A tryptophan on a helix of the AlpA family phage regulatory protein from Aeromonas meets both chains of a designed antibody Fv, a leucine from one and a glutamate from the other. That protein is our target. Every structure and outcome here is computed, so each is a prediction and none is a measurement.

The target sequence: MPKNEARIDSHNLLPAEGYVRAKVLAPMLGIAVVTLWRWAAVGKLPPPVKLSERVTAWRAEDIRKWINAQGQAA

The starting design: VH: EVQLVQSGAEVKKPGSSVKVSCKASGYGSNLGNIHWVRQAPGQGLEWIGEIMAVFDRTKYNQKFKDRATLTVDKSTSTAYMELSSLRSEDTAVYYCARAFLLRGFLAMDVWGQGTLVTVSS VL: DIQMTQSPSSVSASVGDRVTITCKASQSVYDELAWYQQKPGKSPKLLIYKIGNRASGVPSRFSDSGSGTDFTLTISSLQPEDFATYFCQQSAYIEYTFGGGTKVEIK

Numbering is sequential along each chain, with no antibody scheme. Binder residues are marked heavy or light, and all others, like that tryptophan, Trp39, are the target's. Each variant is made from the running best, and its edits carry forward only if it improves on it.

Does the variant with heavy Gly32 to Leu and heavy Asp109 to Leu lose affinity? No, it gains predicted affinity and becomes the running best. In CDR-H1, leucine rests against Ala69, which glycine only grazed, and neighbouring heavy Asn33 gains a hydrogen bond to Gln70. Heavy position 109, in CDR-H3, makes no lasting contact either way, though either edit could be responsible.

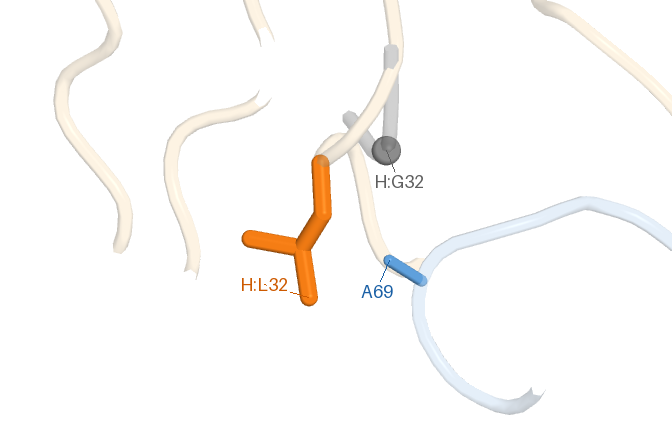
Heavy Gly32 to Leu beside Ala69, with the old side chain gray, the new one orange and target residues blue. These views use one predicted model apiece and draw its polar contacts as dashes; the text goes by what most predictions agree on, which may be fewer bonds.

Could light Ile94 to Arg cost the binder some grip? Yes, the modelled grip loosens sharply. This CDR-L3 isoleucine lies against Lys44, and arginine keeps that contact while adding Val42. Placing a positive charge beside a lysine may outweigh the extra packing.

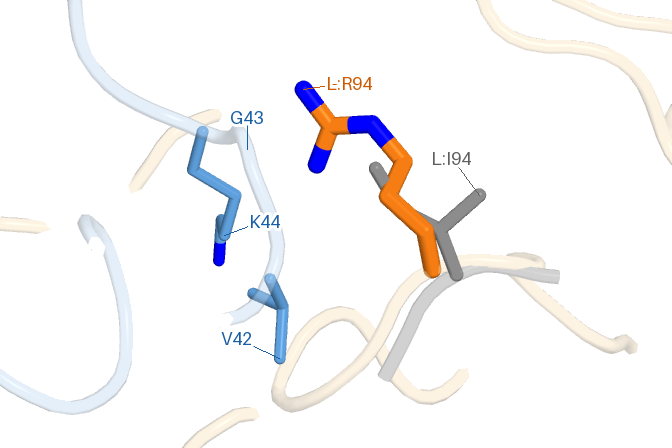
Light Ile94 to Arg, with target Val42, Gly43 and Lys44.

Is heavy Arg57 to Glu, together with heavy Ala99 to Tyr, favourable for binding? No, the prediction is strongly unfavourable. The CDR-H2 arginine had hydrogen-bonded to the Gly43 backbone, and the CDR-H3 alanine had paired backbones with Gly71. The variant cannot be placed reliably on the target, so charge reversal and added bulk both remain suspects.

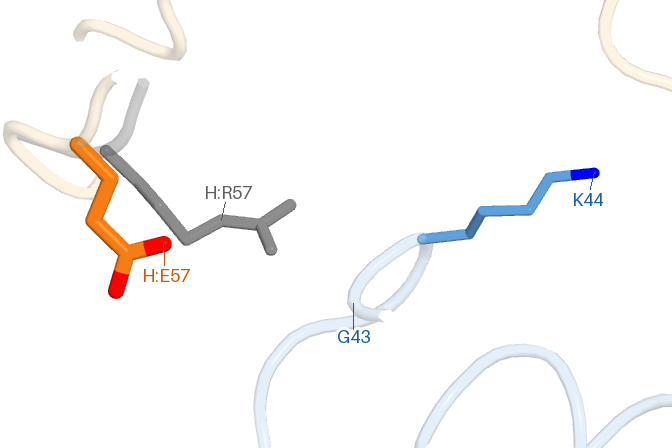
Heavy Arg57 to Glu, laid onto the earlier pose near target Gly43 and Lys44.

True or false: light Glu32 to Leu with light Tyr49 to Glu would cost some binding. True, much predicted binding is lost. The CDR-L1 glutamate had formed salt bridges with Arg38 and Lys44 and a hydrogen bond with Trp39, none of which leucine can make. The framework edit puts an acid near Glu5. Either could hurt, but there is no dependable pose to check.

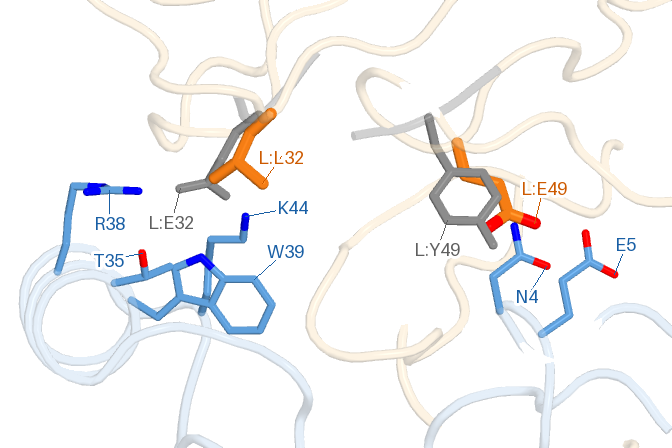
Light Glu32 to Leu and Tyr49 to Glu, laid onto the earlier pose near target Glu5, Arg38, Trp39 and Lys44.

Does the heavy Phe100 to Gln variant lose affinity? Yes, predicted affinity falls. The CDR-H3 ring lay against Gly71 and Gln72, whereas glutamine only skims that stretch. Heavy Ala99 and heavy Leu101 lose their backbone hydrogen bonds to Gly71, suggesting that the ring helps hold the backbones together.

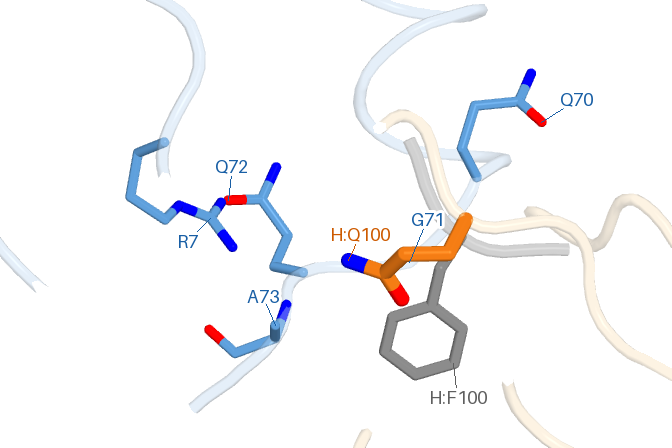
Heavy Phe100 to Gln, with target Arg7 and Gln70 through Ala73.

Could heavy Leu102 to Lys loosen the grip? Yes, the computed grip is far weaker. This CDR-H3 residue goes from brushing Glu5 to lying against Ala73, and heavy Leu101 loses Ile8. New hydrogen bonds appear elsewhere, but apparently do not make up for the disturbed hydrophobic packing.

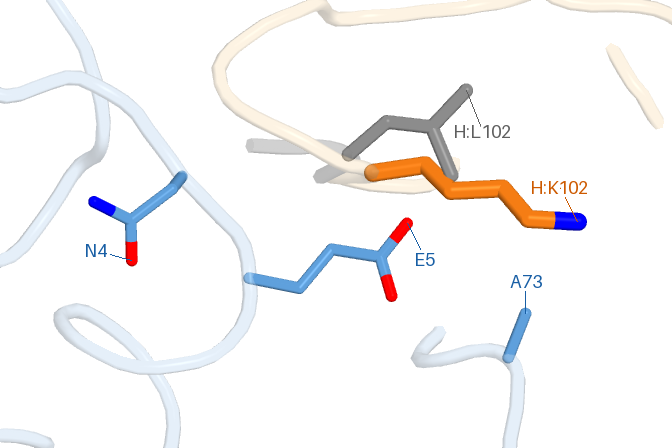
Heavy Leu102 to Lys, with target Asn4, Glu5 and Ala73.

Would light Tyr49 to Asp with light Ile94 to Phe be a favourable change? No, it is predicted to be unfavourable. Aspartate gives up a faint contact with Glu5, and phenylalanine trades packing against Lys44 for a glance at Val42. Heavy Leu106 also leaves Trp66. The lost packing may matter, though neither edit can be singled out.

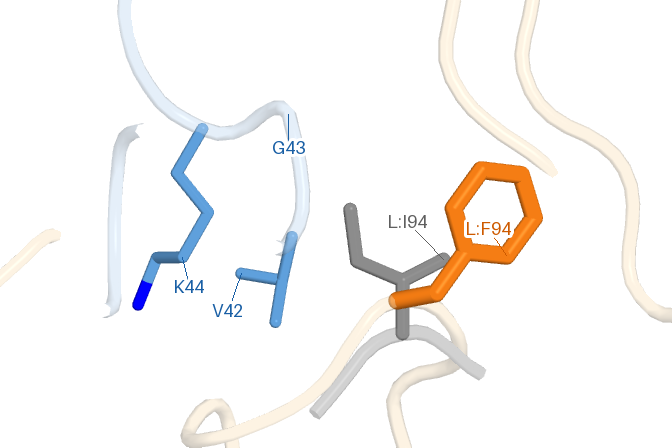
Light Ile94 to Phe, with target Val42, Gly43 and Lys44.

True or false: heavy Phe105 to Tyr would cost some binding. False, predicted binding is about the same, and the running best stands. Both rings only graze Trp39 from CDR-H3, and the added hydroxyl finds no target partner.

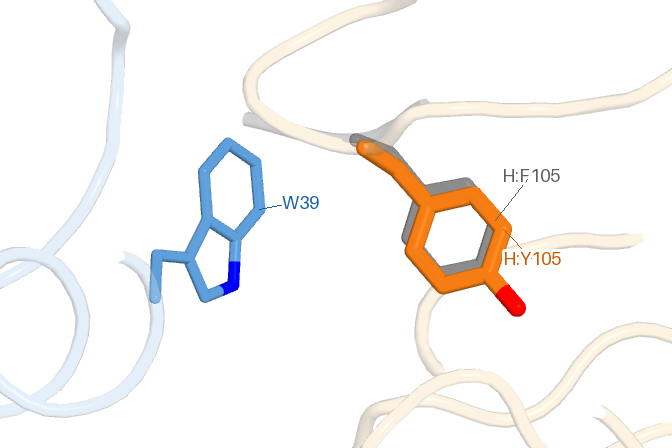
Heavy Phe105 to Tyr beside target Trp39.

Does affinity drop with heavy Leu32 to Tyr and light Ala92 to Gly? No, predicted affinity rises, and both edits carry forward. Tyrosine touches Ala69 less than leucine did, while the CDR-L3 glycine no longer reaches Arg38. Light Ser91 gains a hydrogen bond to Lys44, light Ile94 meets Val42, and heavy Arg57 bonds to the Leu45 backbone, although light Glu32 loses its Arg38 salt bridge. Glycine may let its loop settle differently, but the credit belongs to the pair.

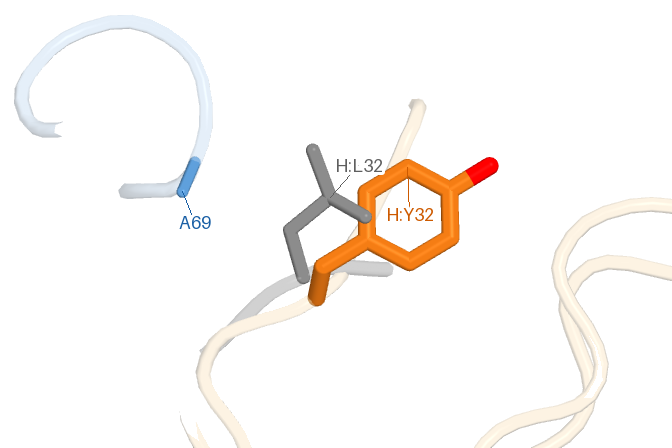
Heavy Leu32 to Tyr beside target Ala69.

Could heavy Asn30 to Asp with light Gly92 to Ala cost some grip? Yes, the modelled grip loosens. In CDR-H1, aspartate drops asparagine's faint contacts with Asn68 and Ala69. With alanine back, the Arg38 salt bridge returns, while Lys44 loses its new bond to light Ser91 and its packing with light Tyr96. This hints that Lys44 matters more than Arg38, though the heavy edit clouds the comparison.

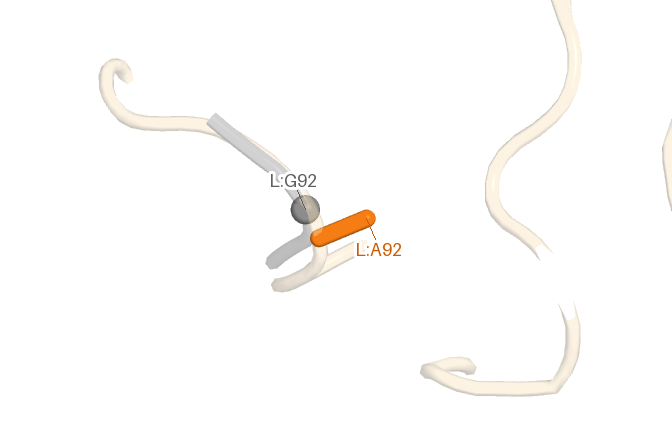
Light Gly92 to Ala, with no target residue close enough to draw.

Is heavy Phe105 to Leu favourable? No, it is predicted to be very unfavourable. Leucine grazes Trp39 just as the ring did, but heavy Leu106 loses Trp39, heavy Arg103 loses Gly30, and heavy Leu101 loses its Gly71 bond. Since tyrosine is tolerated, an aromatic ring here probably supports the shape of CDR-H3.

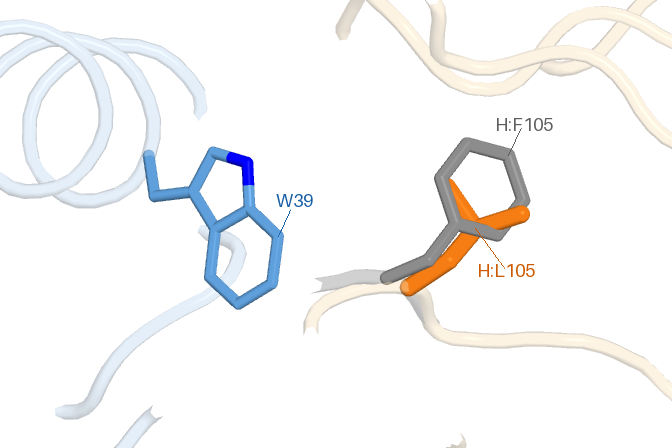
Heavy Phe105 to Leu beside target Trp39.

True or false: heavy Val54 to Asp would weaken binding. True, predicted binding declines. The CDR-H2 valine sits against Lys65, while aspartate hardly reaches it and forms no salt bridge. Light chain contacts with Val42 and Lys44 slip too. A lysine has a long hydrocarbon stem, which may be what this position uses.

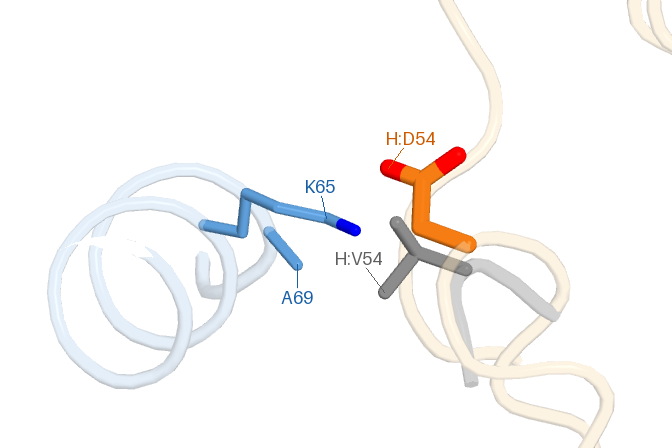
Heavy Val54 to Asp, with target Lys65 and Ala69.

Does the variant with heavy Phe100 to Met and light Tyr49 to Ser lose affinity? Yes, the predicted loss is large. Methionine keeps Gly71 and Gln72 and adds Ala73, while serine loses touch with Glu5. CDR-H3 gains bonds to the target's tail, but heavy Ala99 releases Gly71 and heavy Leu101 leaves Ile8 and Trp66. That looks like a poor trade, whichever edit drives it.

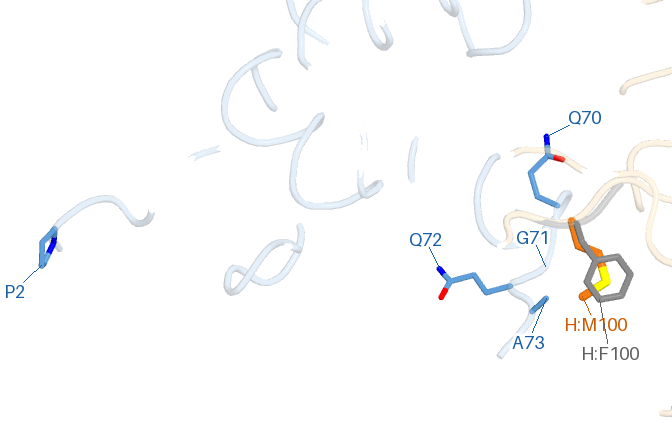
Heavy Phe100 to Met, with target Pro2 and Gln70 through Ala73.

Could light Tyr49 to Asn with light Lys50 to Asn weaken the grip? Yes, the computed grip loosens greatly. The CDR-L2 lysine had hydrogen-bonded to the Gly30 backbone, and neither asparagine holds a target contact. Heavy Gly104 also loses its backbone bond to Leu29, so the pair seems to unfasten this edge of the site.

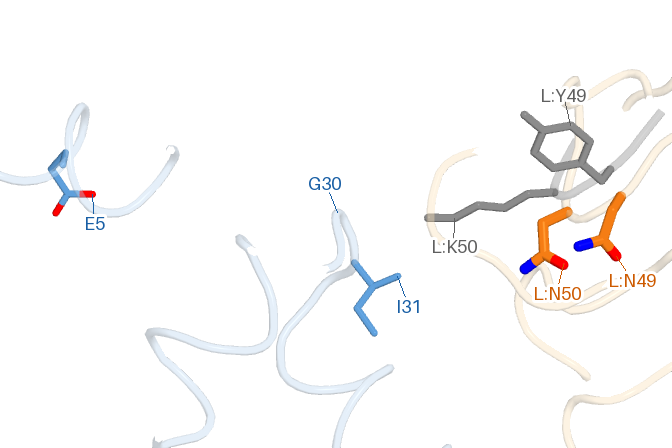
Light Lys50 to Asn and Tyr49 to Asn, with target Glu5, Gly30 and Ile31.

Would heavy Leu106 to Glu with light Tyr30 to Asp favour binding? No, predicted binding is far worse. The CDR-H3 leucine had nestled among Trp39, Lys44, Trp66 and Gln70, and the CDR-L1 tyrosine lay against Arg38. Burying a charge between tryptophans is probably costly, but the variant has no reliable pose to confirm it.

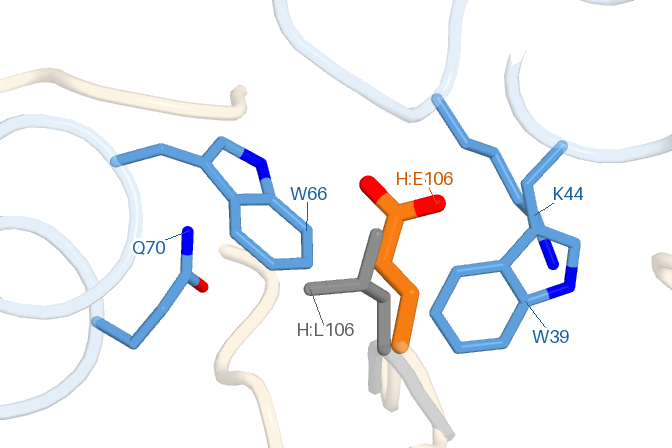
Heavy Leu106 to Glu, laid onto the earlier pose among target Trp39, Lys44, Trp66 and Gln70.

True or false: heavy Ala99 to Thr would cost some binding. False, it gains predicted binding and becomes the running best. Threonine keeps the backbone bond to Gly71 and adds a hydrogen bond to Gln70, which alanine's methyl cannot offer. Heavy Asn30 also bonds to the Asn68 backbone, while heavy Arg103 leaves Gly30. A small polar side chain seems to suit this spot.

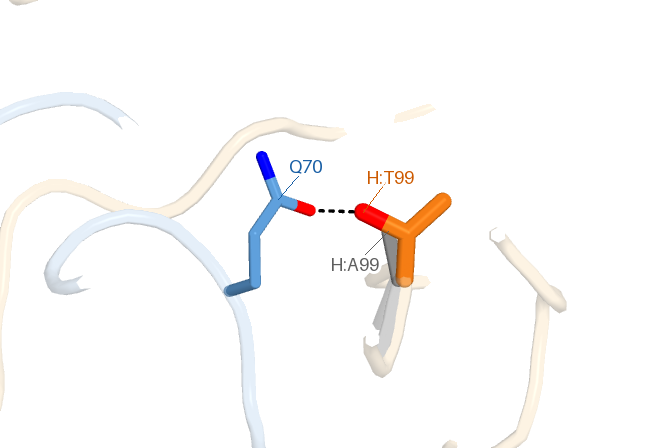
Heavy Ala99 to Thr beside target Gln70.

Is affinity lost with heavy Gly104 to Trp and light Tyr96 to Gln? Yes, predicted affinity falls steeply. The new tryptophan still bonds to the Leu29 backbone, but heavy Thr99 loses Gln70, and CDR-H1 loses bonds to Asn68 and Ala69. In CDR-L3, glutamine gives up tyrosine's packing against Lys44. Crowding of CDR-H3 and a less enclosed Lys44 could both contribute.

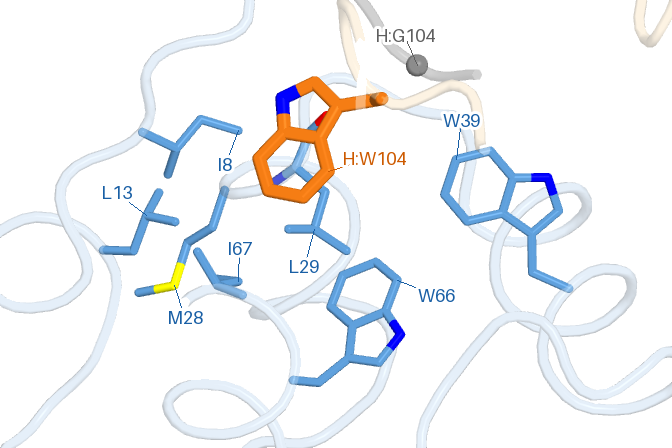
Heavy Gly104 to Trp, with target residues including Ile8, Leu29, Trp39 and Trp66.

Could heavy Leu101 to Ile with heavy Leu102 to Ser cost some grip? Yes, the modelled grip loosens. Isoleucine exchanges Trp39 for Gln72, serine meets Ala6 where leucine met Ala73, and light Ser91 loses a bond to Lys44. Leucine's shape may bridge the target's tryptophans better, though the edits are not tested apart.

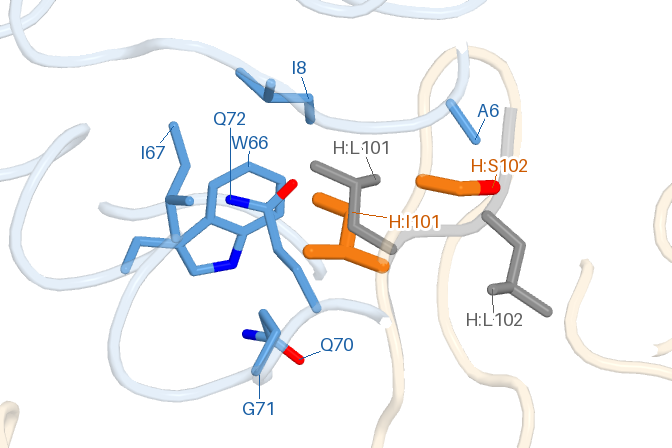
Heavy Leu101 to Ile and Leu102 to Ser, with target residues including Ala6, Ile8, Trp66 and Gln72.

The best design overall carries heavy Gly32 to Tyr, heavy Ala99 to Thr, heavy Asp109 to Leu and light Ala92 to Gly. It is predicted to bind far better than the start, with a confidently modelled interface.

Its sequence: VH: EVQLVQSGAEVKKPGSSVKVSCKASGYGSNLYNIHWVRQAPGQGLEWIGEIMAVFDRTKYNQKFKDRATLTVDKSTSTAYMELSSLRSEDTAVYYCARTFLLRGFLAMLVWGQGTLVTVSS VL: DIQMTQSPSSVSASVGDRVTITCKASQSVYDELAWYQQKPGKSPKLLIYKIGNRASGVPSRFSDSGSGTDFTLTISSLQPEDFATYFCQQSGYIEYTFGGGTKVEIK

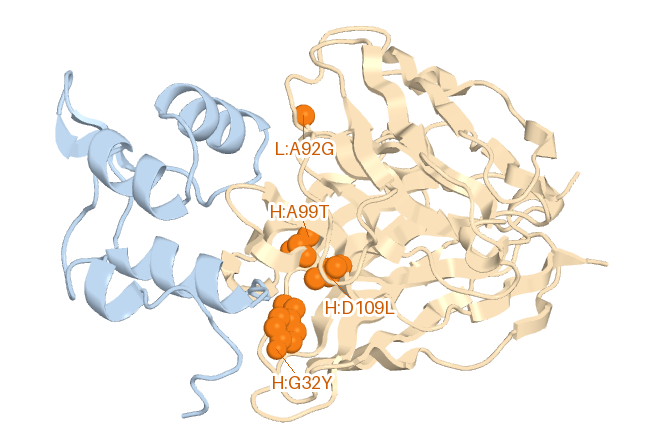
The whole final complex, with the target pale blue, the binder pale orange and side chains that differ from the start as orange spheres.

So what does this target want? The predictions favour a hydrophobic CDR-H3, with heavy Leu101 and Leu106 against the target's Trp39 and Trp66, and a backbone paired with Gly71. They favour aromatic rings at heavy 100 and 105, leucine at heavy 102, and a small hydrogen-bonding residue at heavy 99 to reach Gln70. Around Lys44, the best design keeps acidic light Glu32, polar light Ser91, flexible light Gly92, and packing from light Ile94 and light Tyr96, though most of that evidence comes from contacts and paired edits.

The predictions disfavour positive charge at light 94 or heavy 102, an acid in place of nonpolar heavy Val54 and, less certainly, charge at heavy 106 or bulk at heavy 99 and 104. Extra contacts along the target's tail do not appear to repay losses in the hydrophobic centre.